# Designing a minibinder against Cas2

The target was the type I-E CRISPR-associated endoribonuclease Cas2 from Spirochaetia.

Target sequence: MVVIMLEKSTPSQRGEMSRLAIEVKSGVFVADISSRVRDKLWEKISKKWGLDAIMIYSSNSEQSYRIQFNGDPSREVINFDGIQLICKPKK

Starting binder: SRERNRRIFEEVLRLLRDFKRNHPDPTPEDQARLIRRLYRLLRENGRGRPANVAAYAIALLYINYGDDEDMRETAERIFELAVR

Predicted starting complex, target first:
Amino acid sequence: MVVIMLEKSTPSQRGEMSRLAIEVKSGVFVADISSRVRDKLWEKISKKWGLDAIMIYSSNSEQSYRIQFNGDPSREVINFDGIQLICKPKK
Amino acid sequence: SRERNRRIFEEVLRLLRDFKRNHPDPTPEDQARLIRRLYRLLRENGRGRPANVAAYAIALLYINYGDDEDMRETAERIFELAVR
Repeated sequence: MVVIMLEKSTPSQRGEMSRLAIEVKSGVFVADISSRVRDKLWEKISKKWGLDAIMIYSSNSEQSYRIQFNGDPSREVINFDGIQLICKPKK
Repeated sequence: SRERNRRIFEEVLRLLRDFKRNHPDPTPEDQARLIRRLYRLLRENGRGRPANVAAYAIALLYINYGDDEDMRETAERIFELAVR
């Protein structure tokens, strides 16, 4: 299971997302896709489209999830005591 | 089962509501404590289940991006998609 949040996207980009995922709220997508498809999708979001995005997905980590993040630092991903969190940047 | 998943979802929402009430501007330590509580709640559900990932994702998004009314509806949809 993968959960993806896009902060800004075009209608065309959202249309492409909807081929693999269900948009449960504006900018929030849920997909049941393989790790190979997930990584390819993330490369498109982060590199081809360059979007501000967060992806939360299943992992073999102790907390059973991993977070990837791209773009604008309105939030950041940190590791606190071995736990990945989403926090406001300190600046 | 459907009944078990509903109980887990309602307990997750209760933990999140309590957390937001008690921590309007949470520190990383506050958030980590919440995630550890979720871990204890979810380990009885079985490791690696999609419902567990949904619970973590809902918590992380709810703390950082959601408001209460919209988040409950969104959380329910995420959780329903995670359980089959």

All structures and binding effects here were computed, and none was measured.

## Helices 2 and 3 across the target's strands

For the first variant, p.Ala32Phe/p.Gly48His/p.Ala82Leu, predicted binding went sharply downward. In helix 2, Phe32 extended beyond the target's Phe80 to its Asp81 and Ile83, while the binder's Arg36 lost its packing against Ile83. Leu82 in helix 4 added the target's Val30, and loop position 48 made no lasting contact either way. Crowding was plausible, but the changes could not be separated. The starting design remained the parent.

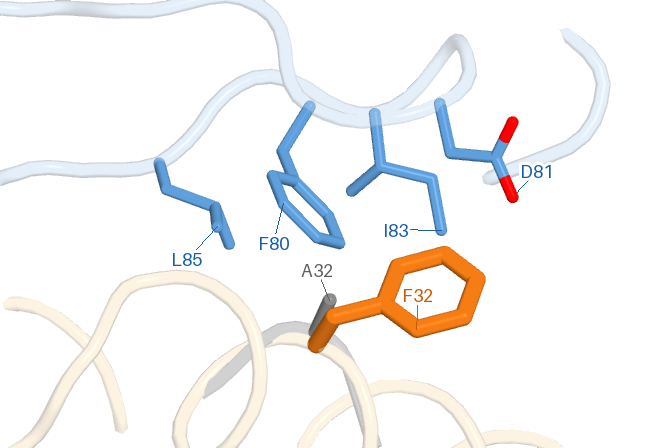
p.Ala32Phe beside the target's Phe80, Asp81 and Ile83, with the old side chain gray, the new one orange and target residues blue. These views use one predicted model apiece and draw its polar contacts as dashes; the description keeps to bonds found in a majority of the models.

The p.Pro50Lys/p.Asn52Met form was predicted to grip the target much more tightly. Both changes lay in helix 3. Lys50 kept proline's contact with the target's Met1 and added a salt bridge to its Asp32. Asn52 had made no steady contact, whereas Met52 lay against the target's Ser64 and Tyr65, and the binder's Ile35 also reached that tyrosine. A charge pair and a flexible nonpolar chain against an aromatic ring could each have helped. This became the parent.

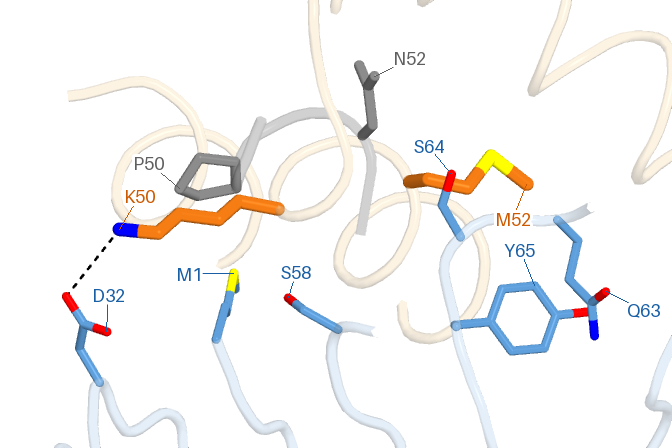
p.Pro50Lys/p.Asn52Met with the target's Met1, Asp32, Ser64 and Tyr65.

Introducing p.Pro28Leu/p.Met52Tyr/p.Ala54Met lowered predicted binding greatly. Leu28 added the target's Leu85 to proline's contacts, but Tyr52 lost the target's Tyr65, and Met54 found no stable partner where alanine had grazed the target's Met1. The binder's Tyr56 also lost its hydrogen bond to the backbone of the target's Ile86. The larger side chains may have unsettled helix 3, and the parent stayed.

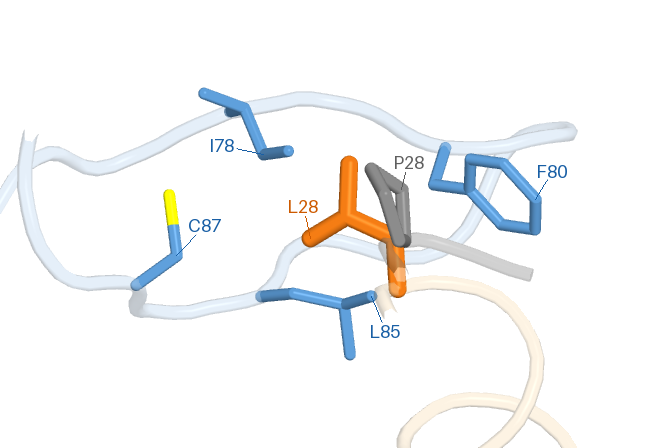
p.Pro28Leu with the target's Ile78, Phe80, Leu85 and Cys87.

With p.Met52Phe/p.Leu61Ile, the direction of predicted binding was steeply downward. Phe52 held the target's Tyr65 but not Ser64, while Ile61 met the target's Met5 as leucine had. The hydrogen bond from the binder's Tyr56 moved from the target's Ile86 backbone to that of Gln84. Both rings tried at 52 thus accompanied a disturbed Tyr56, suggesting that pliable methionine fitted better, though neither was tested alone.

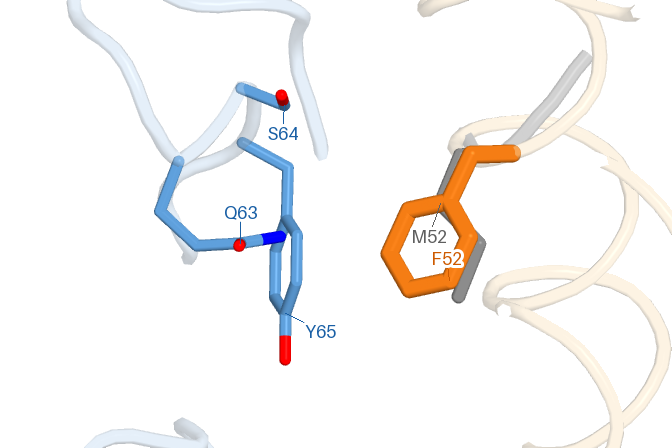
p.Met52Phe with the target's Gln63, Ser64 and Tyr65.

The p.Tyr56Phe/p.Ile78Ser binder had a far weaker modelled grip. Tyr56 had nestled among the target's Ile56, Tyr65, Ile67 and Leu85 while bonding to the Ile86 backbone. Lacking the hydroxyl, Phe56 retained only Tyr65. In helix 4, small, polar Ser78 merely brushed the target's Val24, against which isoleucine had rested. The binder's Met52 also lost its contacts. Either change could have removed an anchor, and neither was kept.

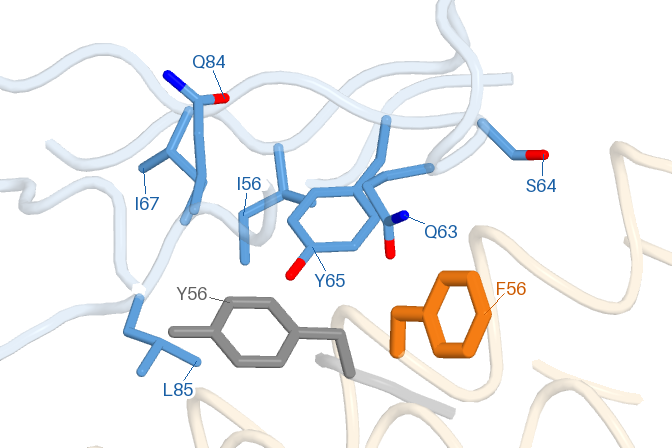
p.Tyr56Phe with the target's Ile56, Tyr65, Ile67 and Leu85.

Introducing p.Ile35Val raised predicted binding. Although shorter by one carbon, valine preserved this helix 2 position's contacts with the target's Tyr65 and Ile83 and added Gln63, which the binder's Tyr39 now touched too. Trimming the side chain probably let the helix settle closer without giving up hydrophobic contact. This variant became the parent.

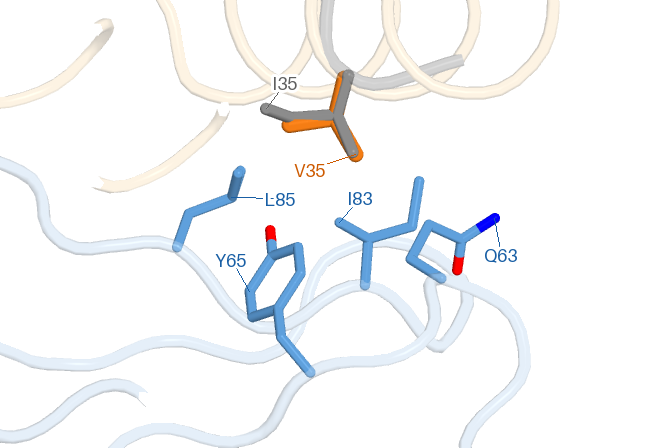
p.Ile35Val with the target's Gln63, Tyr65 and Ile83.

For p.Pro28Val/p.Ala57Trp, computed binding headed far downward. Val28 kept the target's Ile78 and Phe80 but lost Cys87. In helix 3, Ala57 had touched only the target's Val3, and tryptophan spread onto Met5, Val28 and Ile56 as well. However, the binder's Leu61 left the target's Met5, and its Tyr56 left Ile67. The ring may have gained contacts by displacing its neighbours.

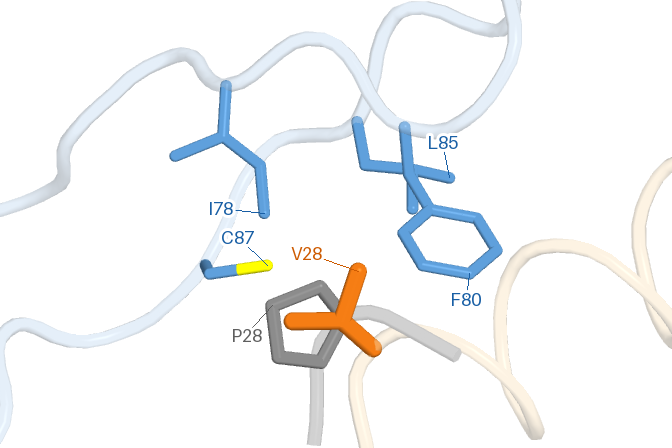
p.Pro28Val with the target's Ile78, Phe80 and Cys87.

The p.Val35Ala/p.Val53Gln/p.Arg77Gln form was expected to hold the target much less tightly. Ala35 lost all of valine's contacts, suggesting a limit to useful trimming. Polar Gln53 gave up the target's Ile56 and Tyr57 while gaining a hydrogen bond to the Ser64 backbone. Gln77 lost arginine's packing and backbone hydrogen bond at the target's Val24. With losses on every contacting helix, no single change could be blamed.

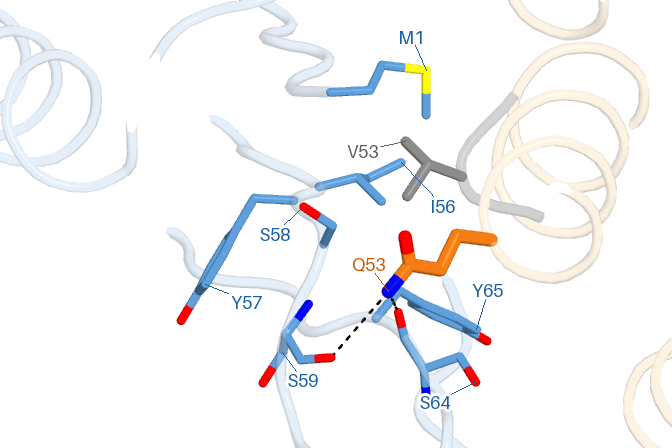
p.Val53Gln with the target's Ile56, Tyr57, Ser58 and Ser64.

## The Phe80 and Met1 ends of the target surface

Introducing p.Glu29Arg left predicted binding essentially intact. Arginine lay against the target's Phe80 just as glutamate had. Since reversing the charge mattered so little, this contact probably relied on the side chain's carbon stem. The parent kept Glu29.

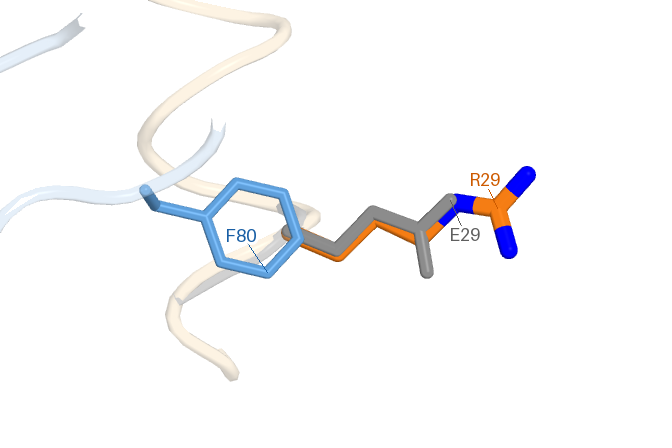
p.Glu29Arg beside the target's Phe80.

With p.Ala82Gln, predicted binding moved downward. Glutamine still touched the target's Met1, and the binder's Val53 and Ala54 gained contact with it, so the contacts did not explain the decline. A longer side chain may simply have been awkward at this end of helix 4.

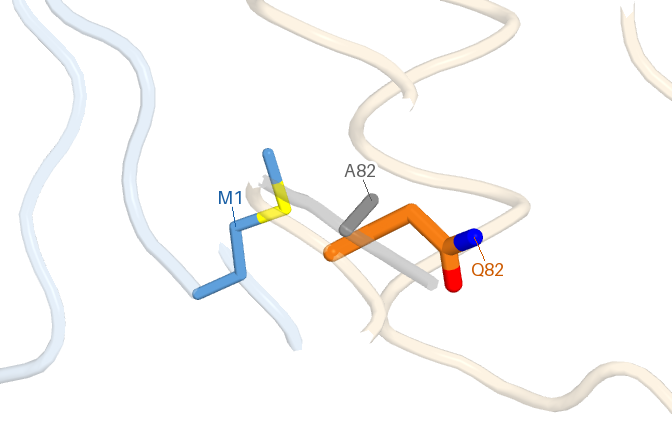
p.Ala82Gln beside the target's Met1.

The p.Leu60Ile/p.Ala82Phe form gripped less tightly in the prediction. Ile60 added the target's Met5 to the existing Ile86 contact, and Phe82 reached past Met1 to Val3 and Val30. Further away, the binder's Arg36 lost its salt bridge to the target's Asp81, and its Pro28 left Cys87. Bulk at one end might have shifted the other, although the two changes were confounded.

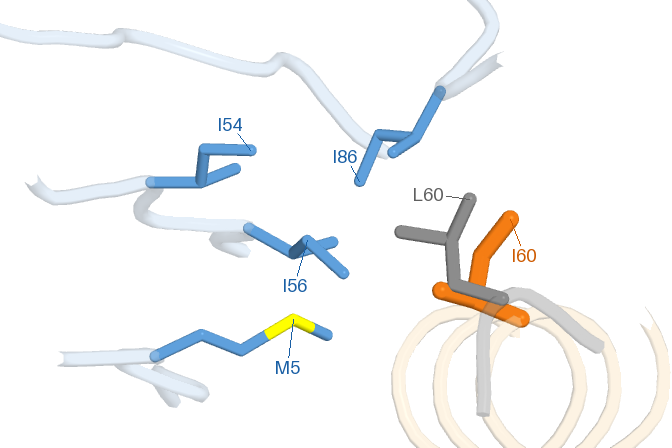
p.Leu60Ile with the target's Met5 and Ile86.

Introducing p.Ala32Asp cut predicted binding severely. Aspartate remained against the target's Phe80, placing a negative charge on a nonpolar patch, where shedding water is costly. The binder's Val35, Tyr39 and Tyr56 lost the target's Ile83, Gln63 and Leu85, respectively. New hydrogen bonds elsewhere apparently did not compensate.

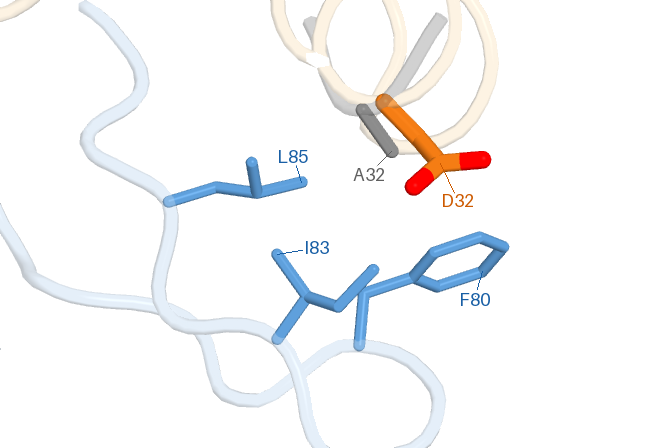
p.Ala32Asp with the target's Phe80, Ile83 and Leu85.

For p.Arg49Glu/p.Asp70Gln/p.Ala82Leu, the computed direction was strongly downward. Arg49 in helix 3 had stretched along the target's Ser59, Asn60 and Ser64, while glutamate touched only Ser64. Neutral Gln70 forfeited the salt bridge to the target's Lys25, and the binder's Lys50 lost its bridge to Asp32. Leu82 gained the target's Val3 and Val30, but the lost charge pairs probably counted for more.

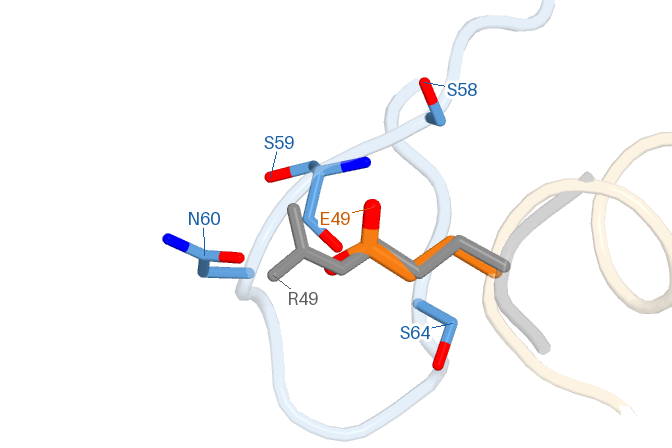
p.Arg49Glu with the target's Ser59, Asn60 and Ser64.

The p.Glu29Tyr form was predicted to grip about as tightly as the parent. Tyrosine touched the target's Phe80 and nothing new. An aromatic ring seemed to offer no more here than either charge had, so Glu29 stayed.

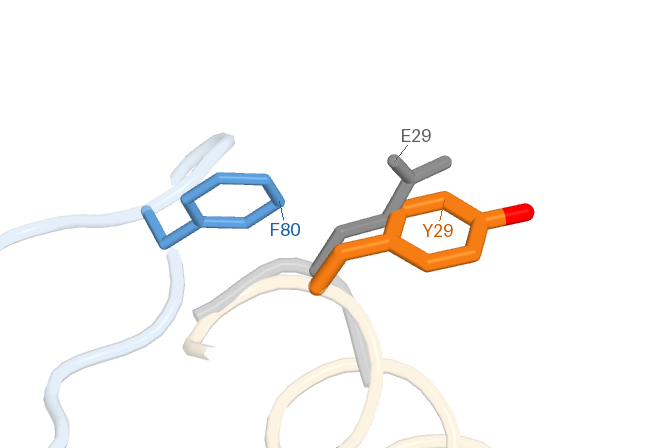
p.Glu29Tyr beside the target's Phe80.

## The hydrophobic centre and its rim

Introducing p.Gln31Leu/p.Leu60Val/p.Tyr65Glu increased predicted binding. Leu31 gave the target's Leu85 a nonpolar partner in place of glutamine, and compact Val60 touched Met5 as well as Ile86. At the binder's position 65, in helix 3, a hydrogen bond to the target's Glu7 gave way to a salt bridge with its Lys25, against which the binder's Met71 now rested. Each change made chemical sense, but none was isolated. All three went into the new parent.

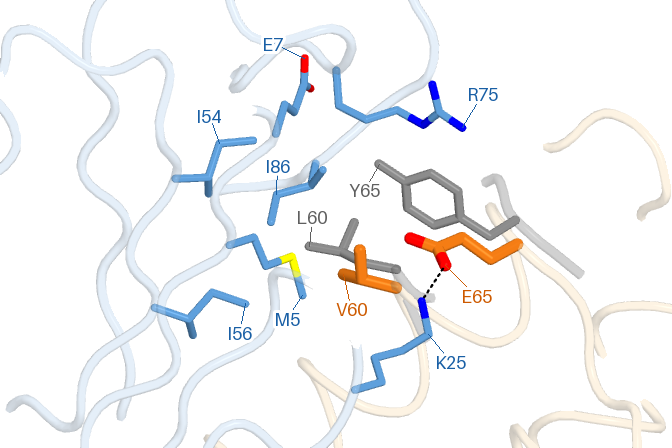
p.Leu60Val/p.Tyr65Glu with the target's Met5, Glu7, Lys25 and Ile86.

With p.Glu29Leu/p.Ala57Phe, predicted binding went far downward. Leu29 simply maintained contact with the target's Phe80. Phe57 reached the same target residues as tryptophan had, while the binder's Tyr39, Val53 and Tyr56 lost their packing against Gln63, Met1 and Ile86, respectively. Given the earlier tolerance at 29, a ring propping helix 3 away from the target was the likelier cause.

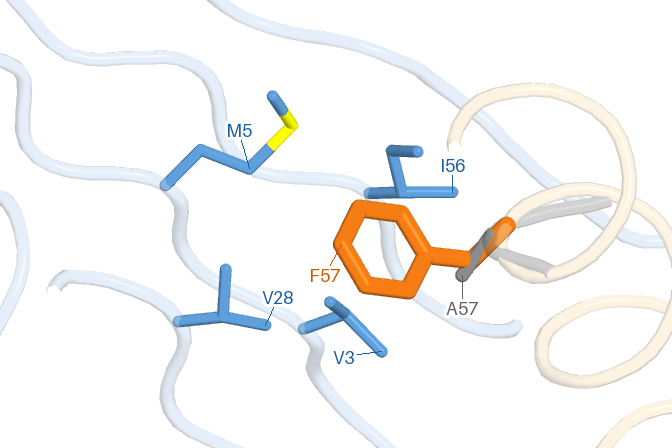
p.Ala57Phe with the target's Val3, Met5, Val28 and Ile56.

The p.Tyr39Glu form had a looser predicted grip. Glutamate still met the target's Gln63, but the binder's Val35 no longer did. Tyrosine's broad ring may have supported that loop better, and a negative charge could have been unwelcome near the target's Glu62. Tyr39 was retained.

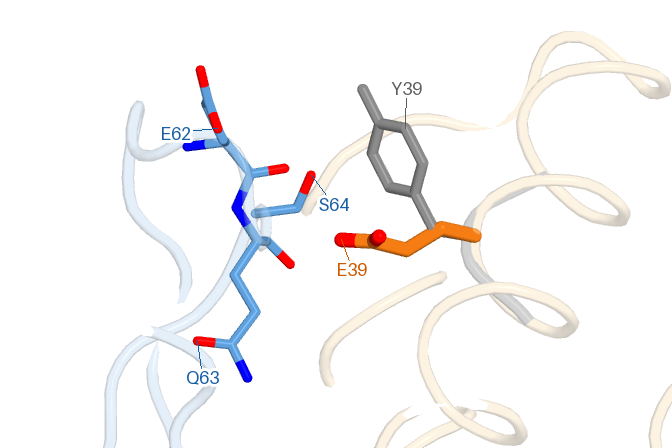
p.Tyr39Glu with the target's Glu62, Gln63 and Ser64.

Introducing p.Leu31Met/p.Ala57Gly/p.Ile78Phe reduced predicted binding. Met31 stayed on the target's Leu85, and Phe78 extended from Val24 to Val3, Val28 and Val30. Gly57 lost the target's Val3, and the binder's Asn64 stopped packing against Arg75. Glycine removes a methyl group and tends to destabilise helices, which may have offset the phenylalanine's wider reach, though their separate effects were unknown.

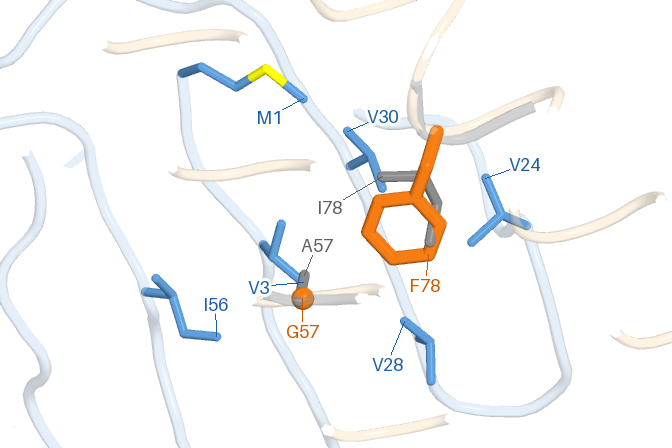
p.Ile78Phe/p.Ala57Gly with the target's Val3, Val24, Val28 and Val30.

For p.Ala32Val, predicted binding showed no clear movement. Valine added the target's Ile83 and Leu85 to the Phe80 contact. The site seemed to accept a small nonpolar side chain more readily than aspartate or, less certainly, phenylalanine, without rewarding the extra contact. The parent kept Ala32.

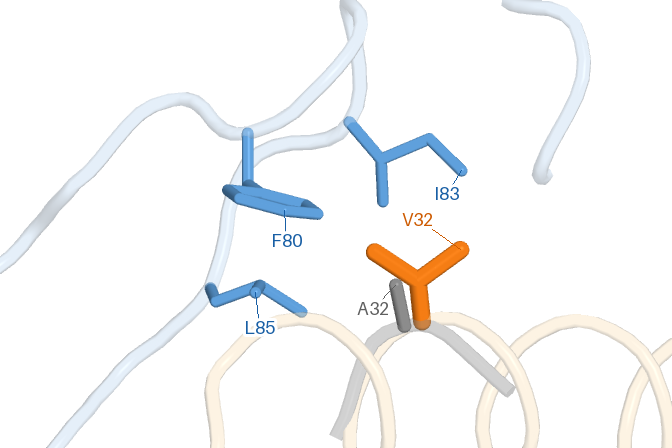
p.Ala32Val with the target's Phe80, Ile83 and Leu85.

## What the target wanted from a binder

The best design carried p.Gln31Leu/p.Ile35Val/p.Pro50Lys/p.Asn52Met/p.Leu60Val/p.Tyr65Glu. It had a confidently modelled interface and was predicted to bind far better than the start.

Final binder: SRERNRRIFEEVLRLLRDFKRNHPDPTPEDLARLVRRLYRLLRENGRGRKAMVAAYAIAVLYINEGDDEDMRETAERIFELAVR

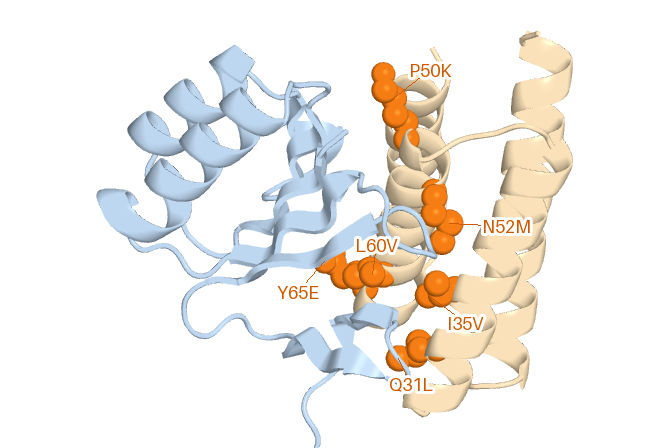
The whole final complex, with the target pale blue, the binder pale orange and side chains that differ from the start as orange spheres.

The predictions favored modest nonpolar side chains over the target's strands. In helix 2, these were Leu31 against the target's Leu85, alanine or valine at 32 against Phe80, and Val35 against Tyr65 and Ile83. In helix 3, Val53, Ala57, Val60 and Leu61 covered the target's Val3, Met5, Ile56 and Ile86, alongside flexible Met52 on Tyr65 and Tyr56 with its backbone hydrogen bond. Helix 4 contributed Ile78 on the target's Val24 and a small Ala82 on Met1.

Around the rim, the favored design paired Lys50 with the target's Asp32 and Glu65 with its Lys25, and kept the binder's Tyr39, Arg49 and Arg77. Position 29 tolerated varied chemistry.

The predictions argued against aspartate at 32, glutamate at 39 and enlargement at 82. Less directly, because other changes came along, they disfavored rings at 52 and 57, loss of the Tyr56 hydroxyl, and trimming down to Ala35, Gly57 or Ser78. Larger side chains often touched more of the target without improving predicted binding, so preserving their neighbours' fit appeared to matter more.